The target is a serine protease from Rhodobacterales.

Target sequence: MLNGFRAEQGLGTVAPSEKLEEAAMAHALDMMRGGFFDHRGSDGSDVMARVRRAGYGACAVAENIARGQGGLAEVMGDWVASPGHRANLSMPQVTGYGLVRAQGNIWVLVLGRDGC

Starting antibody Fv, each chain numbered sequentially: VH: DVQLQESGPSLVKPSQTLSLTCSVTGDSITRGAWSWIRKFPGNRLEYMGYVRLNGETLYNPSLKSRISITRDTSKNQYYLDLNSVTTEDTATYYCANGDYEYWGQGTLVTVSA VL: DIVLTQSPATLSVTPGNSVSLSCRASQSVERGFHWYQQKSHESPRLLIKYAKFRDSGIPSRFRGRGRGTRFRLSINSVETEDFGMYFCQQLGIYHDTFGGGTKLEIK

The two are predicted to dock like this:
């Protein structure tokens, strides 16, 4: 689904990354347990800090968050329809992603590139 | 680094309120969530509840009528009150942060006449 | 409530051998799942976060796997400091719950 959208835009594919998934899962659970909805973590971290904490040597990173969508098709549709979220999905330089859902339908997508 | 330390009485009589304090250093309790957990004789762990970023609480339903978790951000402390205790509330009580990476040392509270 | 069932309750092992501990959740918790070690007179120590990620400083002989309802903790080449209690925990659904524990004991 993500790579289908990227292919329609003429963009390279992104591959699953365990390190980006770890960062995404940490933030999704932080938001669920902390009762907040924000790119900033409860400890003041941003997505760059979280991926580096997971051991990802990021040179580029972006994050989409969502709450309430019951499935992947819905959340991806909403992100594609939202200009800021769509811009993140369309970043040409990213090569990896992590996508997770926590209780309460809290979704976190982290896109990144390492090795620069 | 983050450190948590429980304090309070080691002995409480039945029907009284068990009151404990968790003192936190190395981080602000206004950030994240902060939990209470207890371990019964026989090694059973039970989540009791936590206080969230905005001061809201989430309690184990089995304790909801008896438990209160509060905080004092100026002292960087959060508290457990458990009302109407019985001998079945005898346990080691732990405070921990919301992702459970940091735990206090635990304090044994005995409920006995 | 999400019930976590740990098995076996007790596992006797000679140092140097490998073991696997199981935890089953009564419904899916996705990857909201942690493993802890607790030695006598100590607080719990976080070992494995989110089903598979070792916490900082945890030796590589500890490995977690699983998703949904079935989770395992492996300890390759058990060392003498590894003996103690092991607990699973779910935090993927509202109030957290813990398993009953597995005691890892020498021989």
């Amino acid at each position: 689904m993500l790579n289908g959208f990227r292919a329609e835009q003429g963009l390279g594919t992104v591959a699953p990354s365990e390190k980006l998934e770890e960062a995404a899962m940490a933030h999704a659970l932080d938001m669920m347990r902390g009762g907040f909805f924000d790119h900033r973590g409860s400890d003041g971290s941003d997505v760059m800090a979280r991926v580096r904490r997971a051991g990802y040597g990021a040179c580029a990173v972006a994050e989409n968050i969502a709450r309430g969508q019951g499935g992947l098709a819905e959340v991806m549709g909403d992100w594609v329809a939202s200009p800021g979220h769509r811009a993140n999905l369309s970043m040409p330089q990213v090569t990896g992603y992590g996508l997770v859902r926590a209780q309460g339908n809290i979704w976190v997508l982290v896109l990144g590139r390492d090795g620069c | 680094d983050v450190q948590l330390q429980e304090s309070g009485p080691s002995l409480v009589k039945p029907s009284q309120t068990l009151s404990l304090t968790c003192s936190v250093t190395g981080d602000s309790i206004t950030r994240g969530a902060w939990s209470w957990i207890r371990k019964f004789p026989g090694n059973r762990l039970e989540y009791m509840g936590y206080v969230r970023l905005n001061g809201e609480t989430l309690y184990n339903p089995s304790l909801k009528s008896r438990i209160s978790i509060t905080r004092d951000t100026s002292k960087n402390q959060y508290y457990l009150d458990l009302n109407s205790v019985t001998t079945e509330d005898t346990a080691t009580y732990y405070c921990a942060n919301g992702d459970y990476e940091y735990w206090g040392q635990g304090t044994l509270v005995t409920v006995s006449a | 409530d999400i019930v976590l069932t740990q098995s076996p309750a007790t596992l006797s092992v000679t140092p140097g051998n490998s073991v696997s501990l199981s935890c089953r959740a009564s419904q899916s918790v996705e990857r909201g799942f942690h493993w802890y070690q607790q030695k006598s007179h100590e607080s719990p120590r976080l070992l494995i976060k989110y089903a598979k990620f070792r916490d900082s400083g945890i030796p590589s002989r500890f490995r977690g796997r699983g998703r949904g309802t079935r989770f395992r903790l492996s300890i390759n080449s058990v060392e003498t400091e590894d003996f103690g209690m092991y607990f699973c925990q779910q935090l993927g659904i509202y109030h957290d719950t813990f398993g009953g524990g597995t005691k890892l004991e020498i021989k």

Every structure and outcome here is computed, and none comes from a binding measurement.

## Variant 1

What does light-chain R31M do in CDR-L1?

Predicted binding is stronger, and this becomes the working design. Methionine gives up arginine's salt bridge with target E21 but still rests against target M25, a nonpolar helix residue that may suit it better. New hydrogen bonds may also help: heavy-chain R52 reaches the backbone of target R33, and the light-chain I93 backbone reaches target Q103.

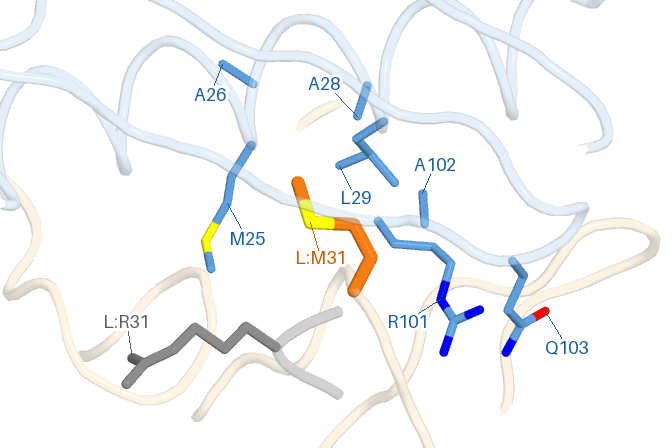
Light-chain R31M, with the old side chain gray, the new one orange, and target residues including M25 and L29 blue. The close-ups each come from a single predicted structure, whose polar contacts are dashed; the discussion ignores those that don't recur across predictions.

## Variant 2

How does light-chain Y50K, in CDR-L2, fare?

It ranks far lower and is dropped. Tyrosine lies across target E22, M25, A26 and L29, whereas lysine reaches only M25 and L29. The neighboring light-chain K49 also loses its salt bridge with target E22. A broad ring probably covers this helix face better than a thin, charged chain.

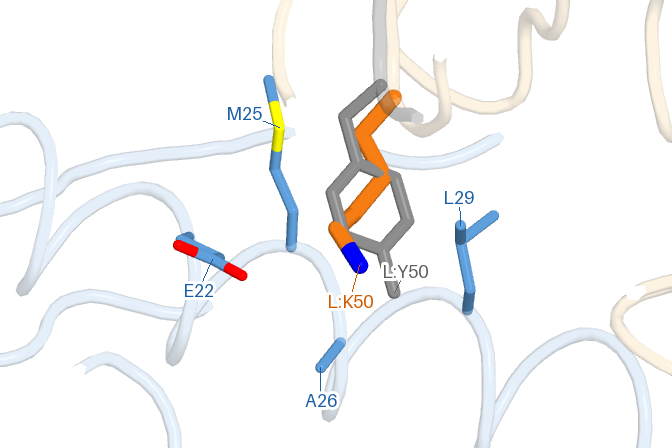
Light-chain Y50K beside target E22, M25, A26 and L29.

## Variant 3

What follows from heavy-chain G32T/G98D, in CDR-H1 and CDR-H3?

Predicted binding is much weaker, so both glycines stay. G32 only grazes target S42, and G98 target R33. The variant cannot be placed reliably on the target, leaving its contacts unknown. Added side chains might crowd the interface or reshape the loops, but neither mutation can be singled out.

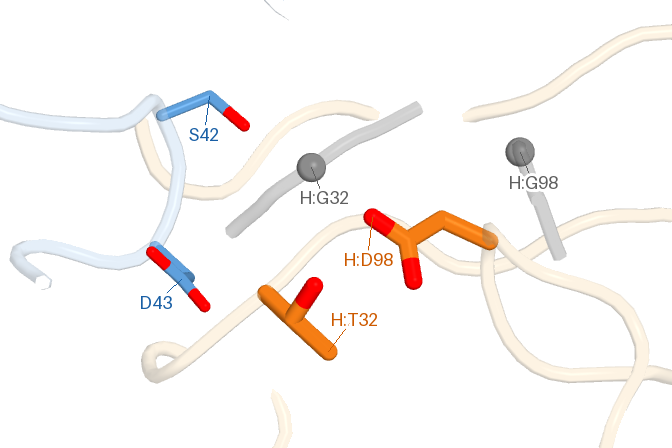
Heavy-chain G32T/G98D with target S42 and D43.

## Variant 4

Where does light-chain G92R, in CDR-L3, rank?

Far lower than the working design, which stands. Glycine brushes target M32 and Q103, while arginine meets target A102 and brings its positive charge near target R101. Light-chain L91 and I93 also lose their contacts with target R33, M32 and Q103. Repulsion and a disturbed loop are both plausible causes.

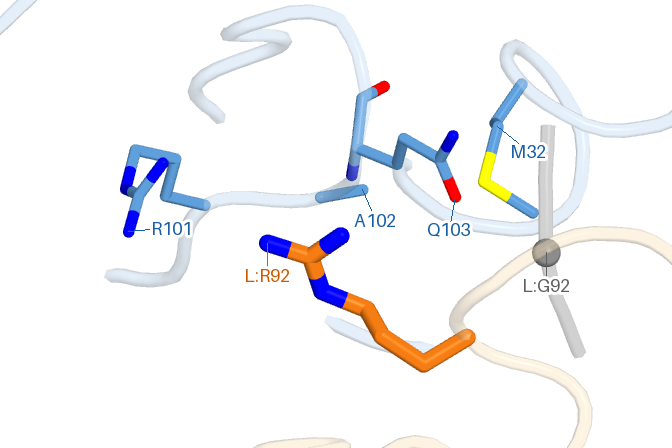
Light-chain G92R among target M32, R101, A102 and Q103.

## Variant 5

What is the effect of heavy-chain A33H in CDR-H1?

The variant ranks higher and is carried forward. Alanine makes no lasting contact, but histidine hydrogen-bonds to target D30 and leans on target R33. The backbones of heavy-chain G32 and target S42 also form a hydrogen bond. The larger, polar side chain seems to reach partners that a methyl group cannot.

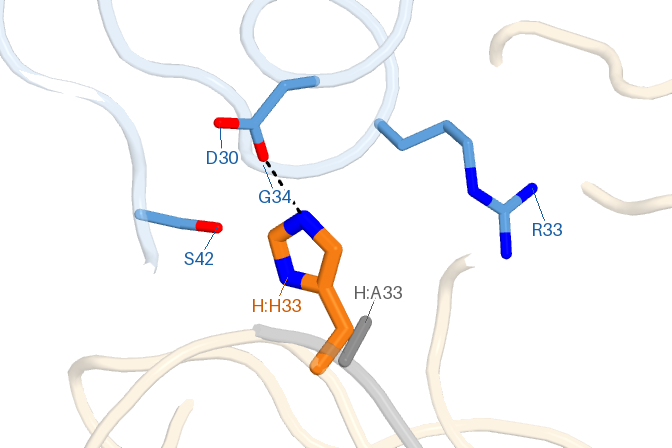
Heavy-chain A33H with target D30, R33, G34 and S42.

## Variant 6

What happens when heavy-chain R31I, in CDR-H1, joins light-chain Y50A/F53P, in CDR-L2?

Predicted binding becomes far weaker, and the set is discarded. In the working design, the arginine touches target D43 and the two rings cover the target helix from E18 to L29. No dependable pose emerges for the variant. Removing both rings is a likely cost, though the mutations are not separated.

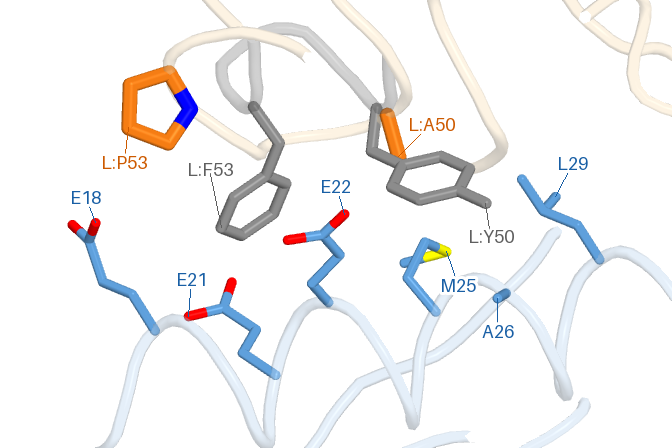
Light-chain Y50A/F53P laid onto the working design's pose, beside target E18, E21, E22, M25, A26 and L29.

## Variant 7

How do heavy-chain G32S and light-chain D96F, in CDR-L3, perform together?

They rank much lower, and neither is kept. Phenylalanine touches target R33 but cannot replace aspartate's salt bridge, and light-chain L91 and I93 lose their packing against target R33 and M32. The serine position also loses its backbone hydrogen bond to target S42, so either mutation could contribute.

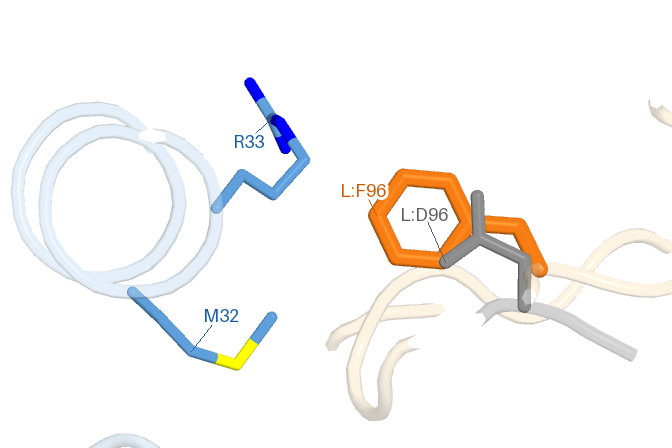
Light-chain D96F near target M32 and R33.

## Variant 8

What about light-chain D96W alone?

Predicted binding is far weaker, so aspartate stays. Tryptophan trades the salt bridge for packing against target M32 and R33, apparently displacing light-chain I93 and L91 from those residues. Heavy-chain D99 picks up a salt bridge with target R33, but this does not make up the loss.

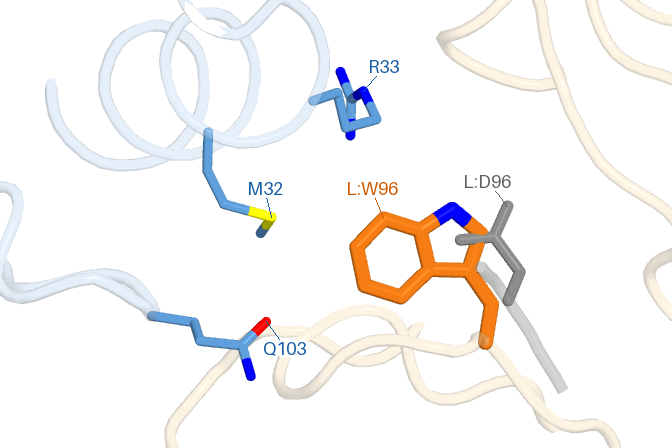
Light-chain D96W with target M32, R33 and Q103.

## Variant 9

How does light-chain D96S compare with the working design?

It ranks lower and is set aside. Serine has no stable contact with the target, and the salt bridge to target R33 is the only interaction lost. This suggests that the charge pair matters in itself, and that aromatic bulk adds a further penalty.

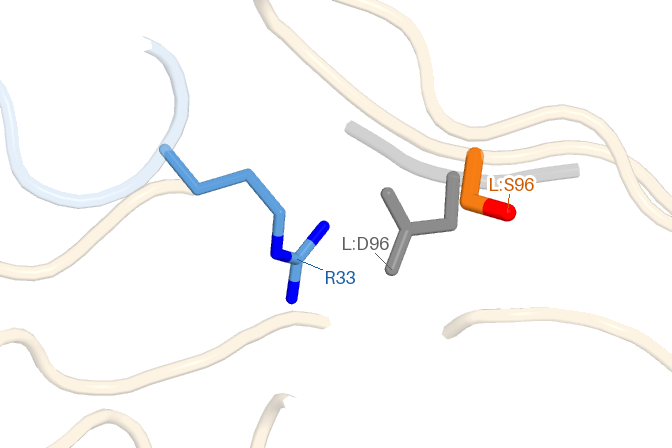
Light-chain D96S beside target R33.

## Variant 10

What does light-chain L91R do in CDR-L3?

It makes predicted binding much weaker, and leucine is retained. Both side chains touch target R33, and arginine adds target L29, so the contacts alone do not explain the drop. One possibility is the cost of burying a positive charge beside the target's own arginine.

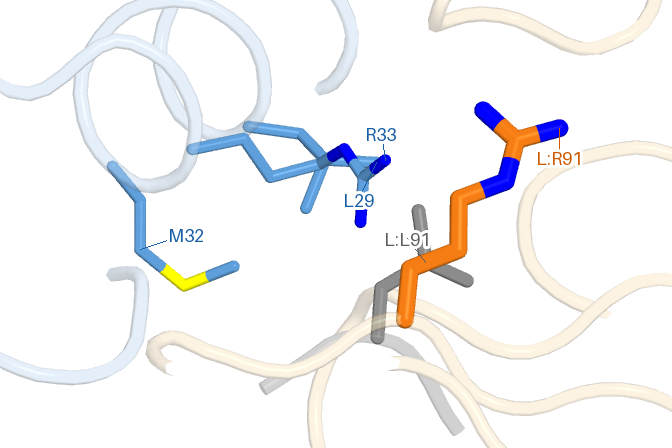
Light-chain L91R with target L29, M32 and R33.

## Variant 11

Where does heavy-chain Y50F, in CDR-H2, rank when combined with light-chain G92P/D96K?

Far lower, leaving the working design unchanged. With no trustworthy pose, only chemistry offers clues. Phenylalanine lacks the hydroxyl that presumably bonds tyrosine to the backbone of target R33, and lysine reverses the charge that pairs with that arginine. Proline may also constrain the loop beside target M32 and Q103.

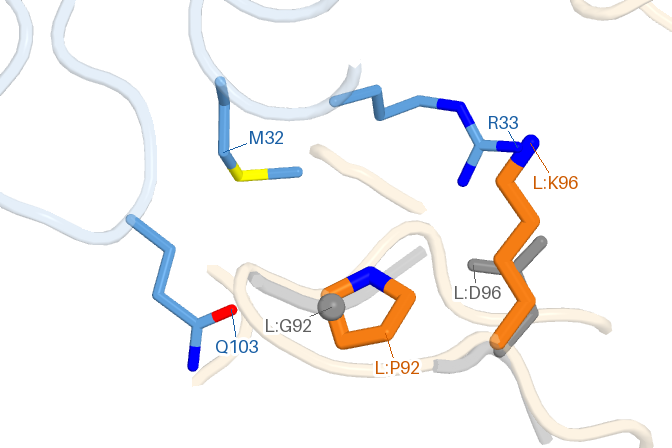
Light-chain G92P/D96K laid onto the working design's pose, near target M32, R33 and Q103.

## Variant 12

What comes of heavy-chain Y50T/G98D plus the light-chain framework mutation K49M?

Much weaker predicted binding, and none is adopted. The mutations remove the tyrosine that holds target R33 and the lysine that pairs with target E22, while adding an acid to CDR-H3. The variant's placement is too uncertain to show which matters most.

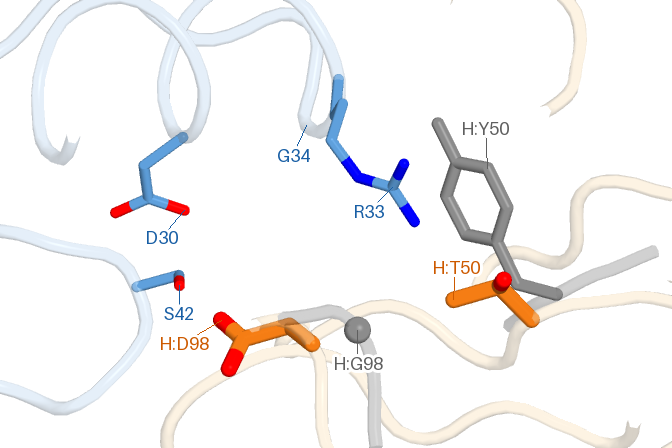
Heavy-chain Y50T/G98D with target D30, R33, G34 and S42.

## Variant 13

How does heavy-chain L53Y, in CDR-H2, fare alongside light-chain D55H, in CDR-L2?

The pair ranks higher and enters the working design. Tyrosine keeps leucine's contact with target S42 and adds the aromatic target F36. Elsewhere, light-chain E30 meets target R101, while light-chain Q90 and the L91 backbone hydrogen-bond to target Q103. Light-chain position 55 has no persistent contact before or after, but an indirect contribution cannot be excluded.

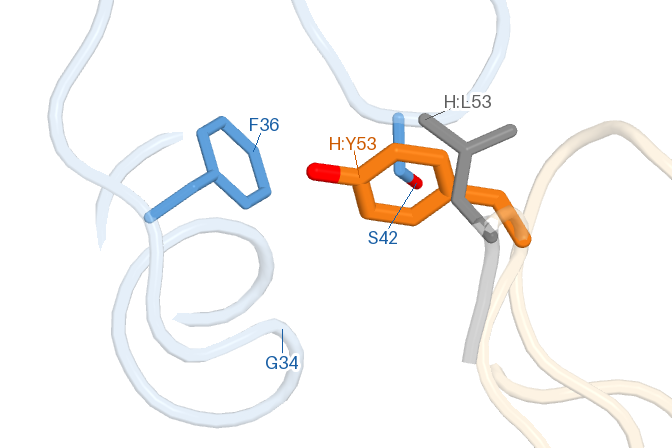
Heavy-chain L53Y beside target G34, F36 and S42.

## Variant 14

What is the result of heavy-chain Y50W/G98E?

Predicted binding is weaker, and both are dropped. Tryptophan still lies against target R33 but loses tyrosine's hydrogen bond to its backbone. Where glycine merely skims that arginine, glutamate gains a hydrogen bond to target S42 and sits near the negative target D30. The lost bond, charge repulsion or both may be responsible.

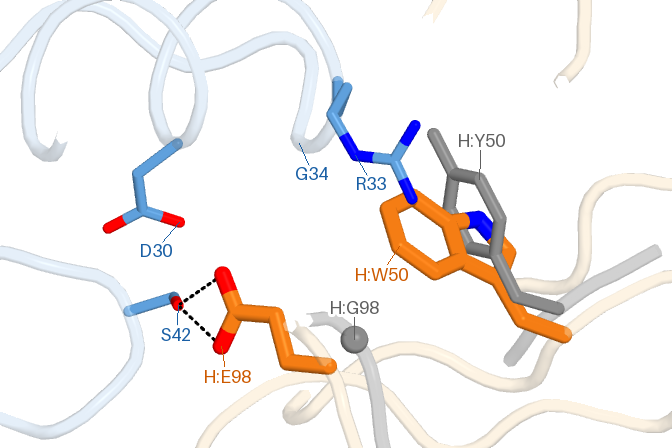
Heavy-chain Y50W/G98E with target D30, R33, G34 and S42.

## Variant 15

What happens with heavy-chain G32S/D99I, in CDR-H1 and CDR-H3, plus light-chain I93M, in CDR-L3?

The combination ranks higher and is kept. Methionine preserves isoleucine's packing against target M32 but loses its contacts with target Q103. Serine gives up the backbone hydrogen bond to target S42, and heavy-chain position 99 has no regular contact either way. These contacts do not account for the gain, and no single mutation can be credited.

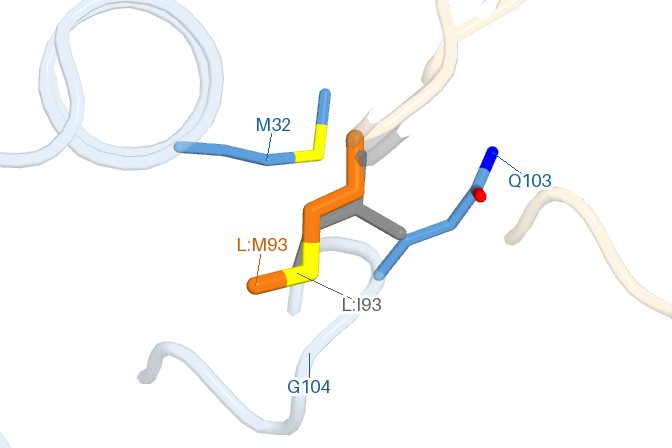
Light-chain I93M near target M32, Q103 and G104.

## What the predictions favor

Variant 15 is the best overall and ranks far higher than the start. It carries heavy-chain G32S/A33H/L53Y/D99I and light-chain R31M/D55H/I93M.

Final sequence: VH: DVQLQESGPSLVKPSQTLSLTCSVTGDSITRSHWSWIRKFPGNRLEYMGYVRYNGETLYNPSLKSRISITRDTSKNQYYLDLNSVTTEDTATYYCANGIYEYWGQGTLVTVSA VL: DIVLTQSPATLSVTPGNSVSLSCRASQSVEMGFHWYQQKSHESPRLLIKYAKFRHSGIPSRFRGRGRGTRFRLSINSVETEDFGMYFCQQLGMYHDTFGGGTKLEIK

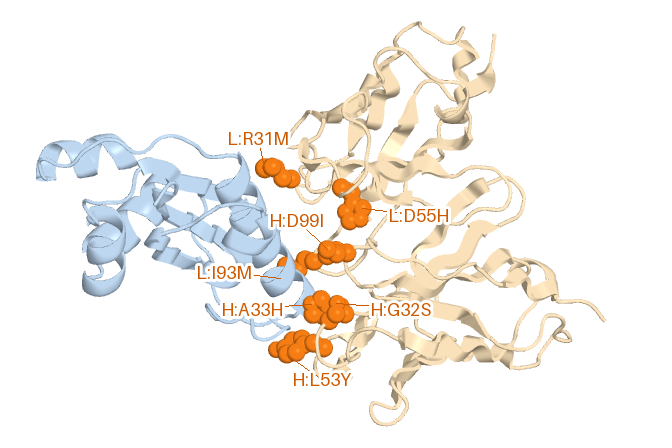
The final complex, with the target pale blue, the binder pale orange, and side chains that differ from the start as orange spheres.

The confidently modelled interface centers on target R33. Around it, the predictions favor an acid at light-chain 96, leucine at light-chain 91 and, less certainly, a hydrogen-bonding tyrosine at heavy-chain 50. Nearby, histidine at heavy-chain 33 suits target D30, and an aromatic ring at heavy-chain 53 appears to suit target F36.

Along the target helix, they favor methionine at light-chain 31 against target M25 and tyrosine at light-chain 50 across target E22, M25, A26 and L29. Light-chain F53 and M93 extend this packing. Opposite charges surround it, with light-chain K49 pairing with target E22, light-chain K52 and R67 with target E21, and light-chain E30 with target R101.

The predictions disfavor replacing light-chain D96, especially with a bulky ring, removing the light-chain Y50 ring, or putting arginine at light-chain 91 or 92 near the target's arginines. An acid at heavy-chain 98 also looks unfavorable, although it appears only alongside other mutations.